Designing a helical minibinder for a carrier domain

The site on this target poses a problem of mixed chemistry. Aromatic and aliphatic side chains lie exposed among acidic and small polar groups, so a binder has to fit a surface whose character changes from one residue to the next. The target is a carrier domain-containing protein from an unclassified member of Candidatus Omnitrophota, and the binder is a helical miniprotein of 92 residues.

Target sequence: MNREKILTVIMDFLEKRGKLPEDKKKIFSYRYLETGHIDSFGMIQLIMSLEDEFGIELQPEHLENLEGLSTVGGLVDLVETRVKAKR

Starting binder: SSREEREAERRRRFVRSREFRKLKDIFRSLAEKVSDDDEEARRRVRDIRAMIQEFIRKAENGEFKNPHDFLRSYLRIRFKIRQLRRLIKKKQ

This is the structural model for those sequences.
């Protein structure tokens, strides 16, 4: 299942740049941009890492629901959707 | 707010970065390959050039309001450059 690998990649990226919530049950709702965990540059780097790792290319229209992208869980959902769509 | 100031500074750093320069260099190389009689490709080159100029201007002047608009603008430029590359390779 790709969801666990996707989450791991995101968490590894975030851990290298700041402290994650201690309560793992709250990771999916964690707002990594609004908290300042990473900045706009960091977000571009995270997107590129996910594209490289999972062989996908995120397009502007895939980012139309930016509110959903503001949490770790929302980003996992987006990447999973794109991975499933590329088959 | 000081968070908004840090974001603006980091966006300025990004548009001055080697990473963004590489993307601009790819675009410039593609634009040089476009035939004068290929109206579609010439229009795409003009549109992309304008998008890049506006993106840089907004970043330098602190005019992006949030990280999502910045990301979306960047990805749109990247997407258009990749579309142009595919169009040019198809004709070669």
């Amino acid at each position: 299942m790709n969801r666990e690998k996707i989450l791991t990649v995101i968490m590894d990226f975030l851990e290298k740049r700041g402290k994650l919530p201690e309560d793992k049950k709250k990771i999916f709702s964690y707002r990594y941009l609004e908290t300042g965990h990473i900045d706009s540059f960091g977000m571009i780097q995270l997107i590129m890492s996910l594209e490289d790792e999972f062989g996908i290319e995120l397009q502007p229209e895939h980012l139309e629901n930016l509110e959903g992208l503001s949490t770790v869980g929302g980003l996992v959902d987006l990447v999973e959707t794109r991975v499933k769509a590329k088959r | 707010s000081s968070r908004e100031e840090r974001e603006a500074e980091r966006r300025r750093r990004f548009v001055r970065s080697r990473e963004f320069r590489k993307l601009k260099d790819i675009f410039r190389s593609l634009a040089e390959k476009v035939s004068d009689d290929d109206e579609e490709a010439r229009r795409r080159v003009r549109d992309i050039r304008a998008m890049i100029q506006e993106f840089i201007r907004k970043a330098e002047n602190g005019e992006f309001k949030n990280p999502h608009d910045f990301l979306r603008s960047y990805l749109r430029i990247r997407f258009k450059i990749r579309q142009l590359r595919r169009l040019i390779k198809k004709k070669q």

All the structures and binding outcomes here are computational estimates, and none has been measured in an experiment.

In the starting model, binder helix 1 runs past target L33, E34 and the D39 to I44 stretch. Binder helix 4 extends from target S40 across M43, I44, L63 and L66 toward P60, E51 and E57. Each variant makes one change to the template, meaning the best design so far, and is compared with it. Changes always refer to binder residues.

Variant 1. P67L is predicted to bind better. The proline in helix 4 touches only target S40, whereas leucine keeps that contact and also reaches target L33 and M43. Binder H68 loses its own contact with L33. The likely benefit is that a longer nonpolar side chain covers hydrophobic surface that the compact proline ring cannot reach. P67L enters the template.

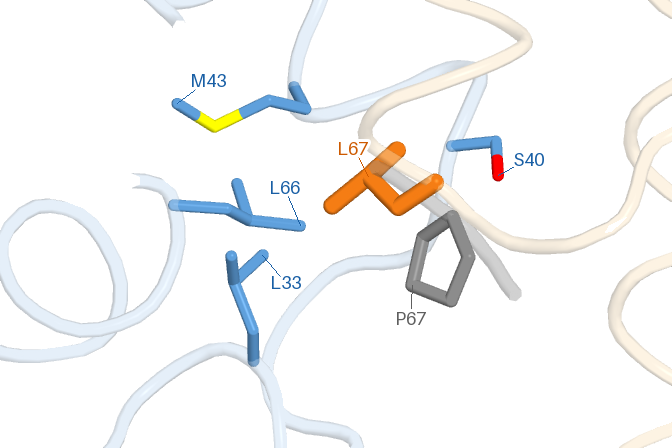
P67L beside target L33, S40, M43 and L66, with the old side chain in gray, the new one in orange and target residues in blue. Here and below, any dashes link polar atoms that lie close in one sampled model; only those that persist from model to model count as bonds in the text.

Variant 2. With E19R, the modelled interface deteriorates. The glutamate in helix 2 lies against target F41 and M48, and arginine retains only M48. Binder S17 also leaves F41, and binder L71 leaves target L63. The target carries several acidic residues, but the new positive charge pairs with none of them, and poorer coverage of the F41 ring may explain the loss. E19 stays.

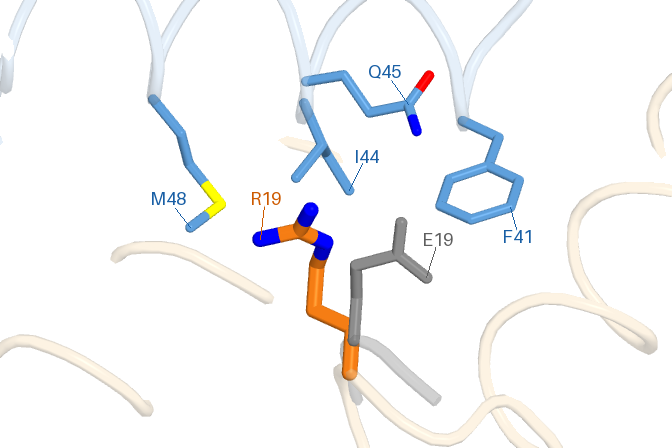
E19R with target F41, I44, Q45 and M48.

Variant 3. L75S is expected to reduce affinity. This helix 4 leucine rests on target P60 and L63, and the smaller serine touches P60 alone. Binder L71 loses L63 as well, and binder R78 gives up its hydrogen bond to the backbone of target L58. New salt bridges form from binder R82 to target E51 and from binder R86 to target E57, but they apparently cannot make up for what is lost. The template keeps L75.

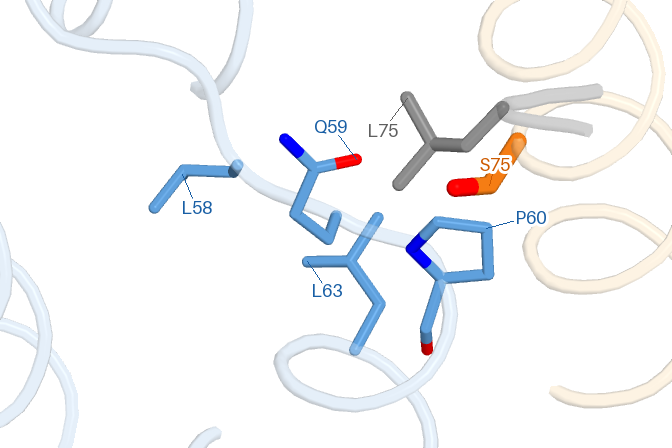
L75S with target L58, Q59, P60 and L63.

Variant 4. M51D leaves predicted binding about the same. The position is in helix 3, where neither methionine nor aspartate has a lasting contact with the target, which probably explains why so different a side chain has so little effect. A salt bridge appears between binder R86 and target E57 without any clear benefit. The change is not kept.

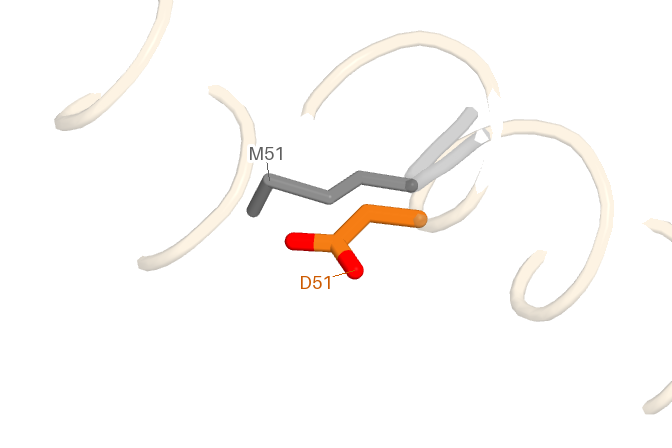
M51D, with no target residue near enough to be drawn.

Variant 5. R10M brings a large predicted gain. The arginine in helix 1 lies against target D39 and forms a salt bridge with it, while methionine keeps the contact without the charge pairing. These contacts alone do not explain the improvement. One possibility is that a flexible, neutral side chain fits here without the cost of stripping water from a charged group, a cost that a salt bridge does not always repay. R10M joins P67L in the template.

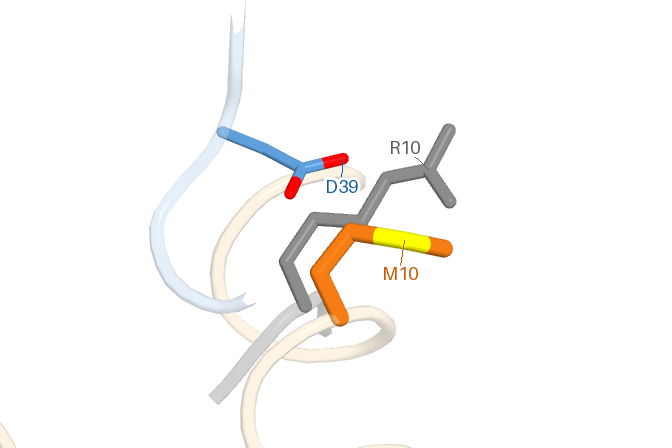
R10M beside target D39.

Variant 6. F14H is predicted to bind far more weakly. Histidine at this helix 1 position touches the same target residues as phenylalanine, F41 and I44, but its ring is smaller and more polar and is presumably a poor partner for two hydrophobic side chains. Binder R13 also loses contact with F41, and binder E19 loses the hydrogen bond it makes to target Q45 in the current template. Touching the same neighbours is no guarantee of suiting them, and F14 is retained.

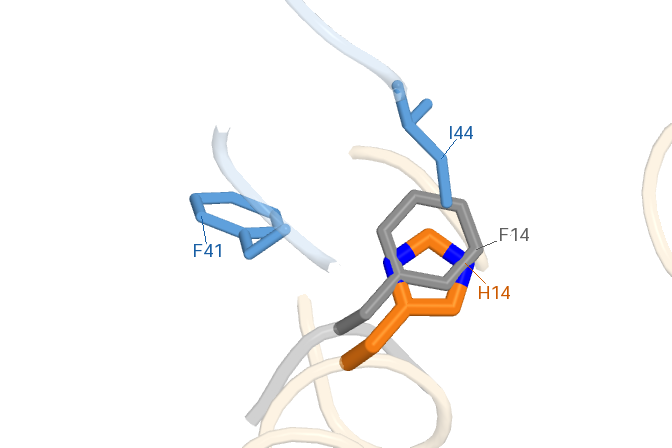
F14H with target F41 and I44.

Variant 7. S17L gives a predicted loss. Serine and leucine both touch target F41 from the loop between helices 1 and 2. Binder L67 picks up target M43, but helix 1 sheds contacts: R3 no longer hydrogen bonds to the backbone of target L33, R11 no longer rests against target S40, and R13 leaves F41. The extra bulk may be nudging that helix out of position. The template is unchanged.

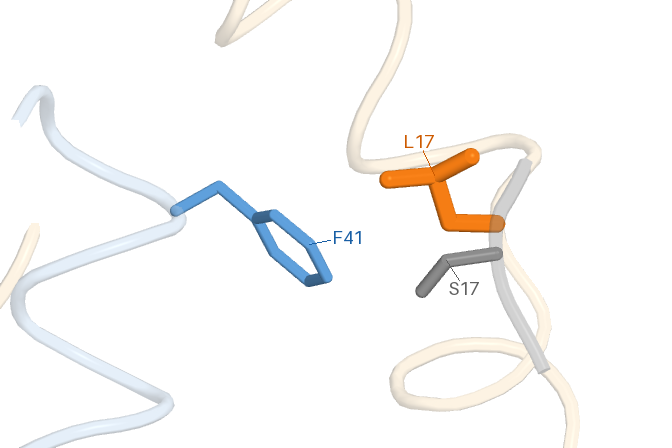
S17L next to target F41.

Variant 8. E19K is predicted to bind worse. In this template the glutamate touches target F41 and M48 and hydrogen bonds to target Q45, whereas lysine keeps only M48. Binder R13 also loses F41, while binder L67 gains target M43. Lysine cannot accept a hydrogen bond as a carboxylate can, although the feature it shares with the earlier arginine, and so the likelier common cause, is lost contact with F41. The glutamate remains.

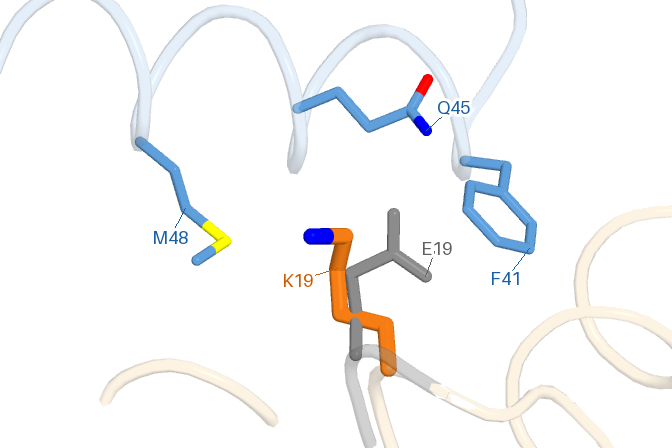
E19K with target F41, Q45 and M48.

Variant 9. For H68F, predicted affinity is essentially unchanged. The histidine in helix 4 touches target L66, and phenylalanine extends this to target L33 and L69, while binder L67 gains target M43. An aromatic ring among leucines is chemically reasonable, and the contacts do not show why it brings no advantage. Because the wider footprint does not improve the prediction, H68 stays.

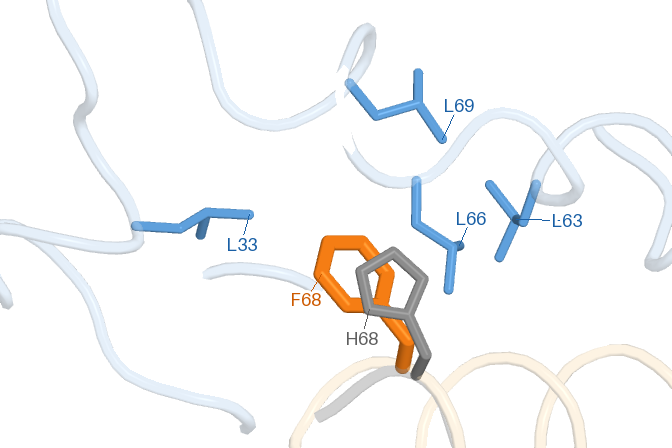
H68F with target L33, L63, L66 and L69.

Variant 10. L71E produces a large predicted loss. The leucine sits in the middle of the binding face of helix 4, against target M43, I44 and L63. With glutamate there, the complex cannot be modelled with confidence, so no new contacts can be described. A reasonable inference is that a carboxylate is very costly to bury among side chains that offer it neither a countercharge nor a good hydrogen bond. The template keeps L71.

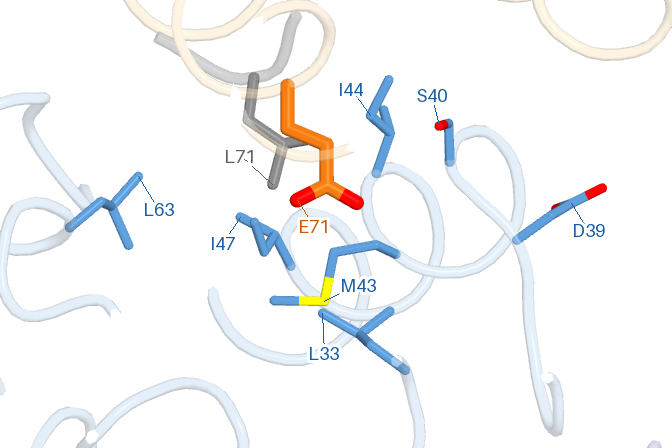
L71E with target L33, D39, S40, M43, I44, I47 and L63.

Variant 11. E7T is expected to reduce affinity sharply. The glutamate in helix 1 lies along target D39 and hydrogen bonds to both the backbone and the side chain of target S40. Threonine only grazes S40. It is still polar, but it seems too short to span the gap, and a single hydroxyl cannot readily reproduce what the two oxygens of a carboxylate do. E7 is retained.

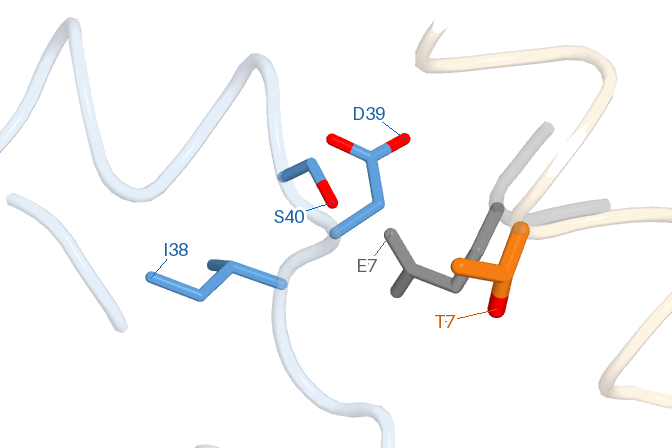
E7T with target I38, D39 and S40.

Variant 12. With R72Y, the modelled interface improves. In the current template this helix 4 arginine forms a salt bridge with target E64. Tyrosine gives that up and settles against target P60, while binder L71 loses contact with target L63. Aromatic rings often pair well with proline, and that pairing may be worth more here than a salt bridge competing with water. R72Y is carried forward with P67L and R10M.

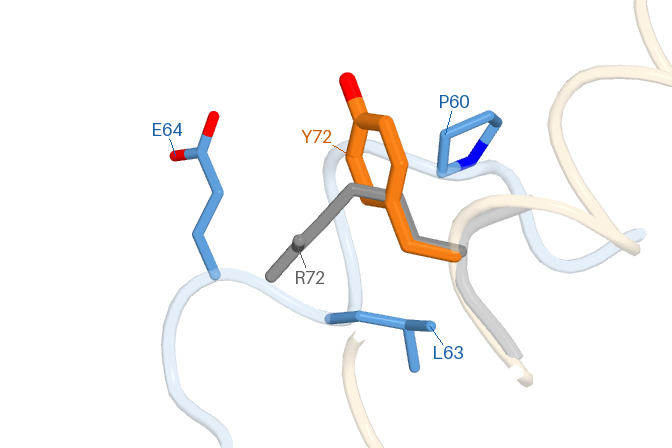
R72Y with target P60, L63 and E64.

Variant 13. S17L, now on the template containing Y72, is again predicted to bind more weakly. The loop residue still touches target F41. Binder L71 shifts from target M43 toward I47 and L63, binder E19 loses its hydrogen bond to target Q45, and binder R11 once more lifts away from target S40. The recurring loss at R11 suggests that leucine disturbs the way the binder sits on the target. S17 stays.

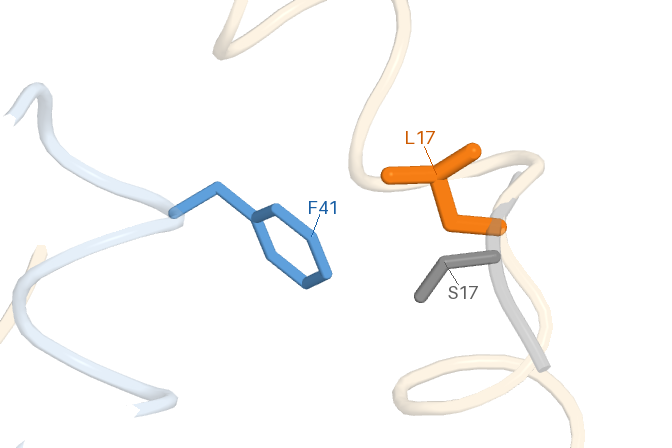
S17L in the Y72 template, beside target F41.

Variant 14. S17I is predicted to bind much worse. Isoleucine also touches target F41, and binder L71 again gains target I47 and L63. However, binder R11 no longer rests on target S40, and binder E19 loses both its Q45 hydrogen bond and its contact with M48. Both bulky replacements for serine appear to unsettle their neighbours, and isoleucine, which branches right next to the backbone, may be especially hard for this loop to accommodate. The change is discarded.

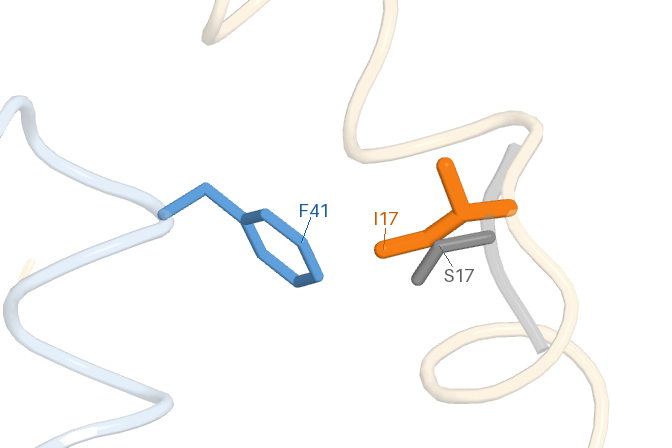
S17I beside target F41.

Variant 15. E19R on the present template also gives a predicted loss. Arginine keeps target M48 but has neither the contact with F41 nor the hydrogen bond to Q45 that glutamate makes. Binder L71 gains target I47, which evidently does not compensate. Every basic replacement at this position leaves F41, which supports the idea that glutamate is valuable partly for how it lies against the ring. The template keeps E19.

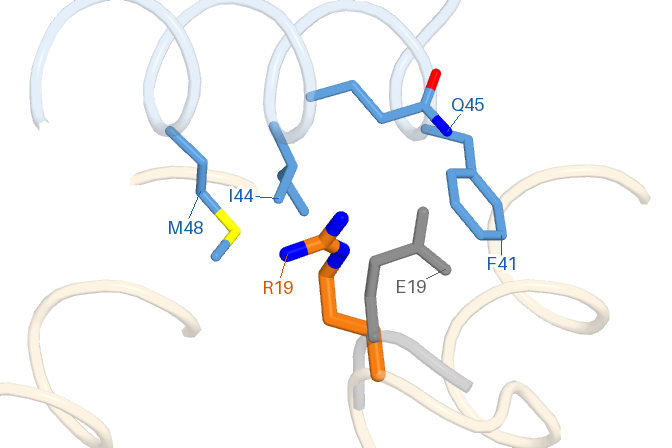
E19R in the Y72 template, with target F41, I44, Q45 and M48.

Variant 16. With F70D, the modelled interface deteriorates severely. The phenylalanine in helix 4 covers target S40 and I44. Aspartate hydrogen bonds to S40 and touches S40 and F41, but it no longer reaches I44. In helix 1, R3 loses its hydrogen bonds to the backbone of target L33 and E34, and E7 loses contact with target D39. The new hydrogen bond is probably a poor exchange for a ring that covers I44, and the added charge may also unsettle helix 1. F70 stays.

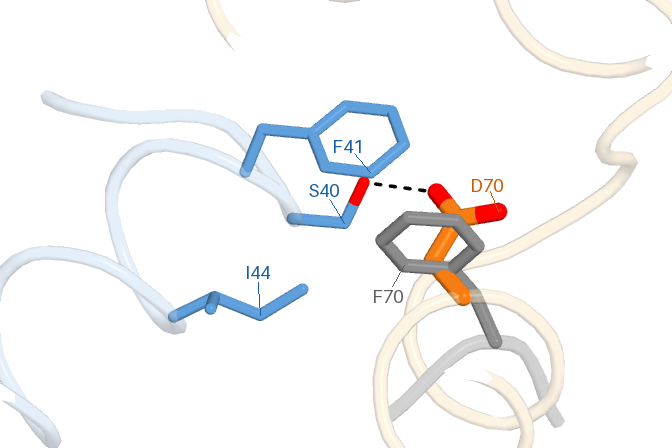
F70D with target S40, F41 and I44.

The best design overall is variant 12, which carries R10M + P67L + R72Y. Its interface is modelled with confidence, and it is predicted to bind far more tightly than the starting binder.

Final binder: SSREEREAEMRRRFVRSREFRKLKDIFRSLAEKVSDDDEEARRRVRDIRAMIQEFIRKAENGEFKNLHDFLYSYLRIRFKIRQLRRLIKKKQ

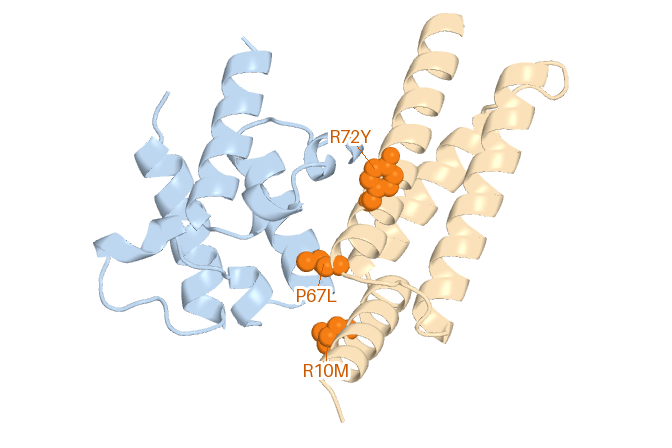
The whole final complex, with the target in pale blue, the binder in pale orange and the side chains that differ from the start as orange spheres.

For this target, the predictions favor a nonpolar centre with precisely placed polar groups beside it. Target F41, M43 and I44 are best covered by hydrophobic side chains, with phenylalanines at binder positions 14 and 70 and leucine at 71. That cover extends to target L33 through binder L67, and to target P60 and L63 through Y72 and L75. Beside target D39, methionine at position 10 is preferred to arginine.

The polar side chains that the predictions favor are E7, long enough to hydrogen bond with target S40, and E19, which lies on target F41 and M48 and bonds to Q45. A small serine suits loop position 17. Binder R3, R78 and R82 supply further hydrogen bonds and salt bridges in the model, though no variant tests them, and the changes tried at 51 and 68 make little difference.

The predictions argue against acidic residues at 70 and 71, smaller polar ones at 14 and 75, a short side chain at 7, bulky aliphatic ones at 17 and basic ones at 19. They also caution against chasing salt bridges on this acidic surface, since the changes at 10 and 72 each give one up for a neutral contact and are expected to enhance affinity.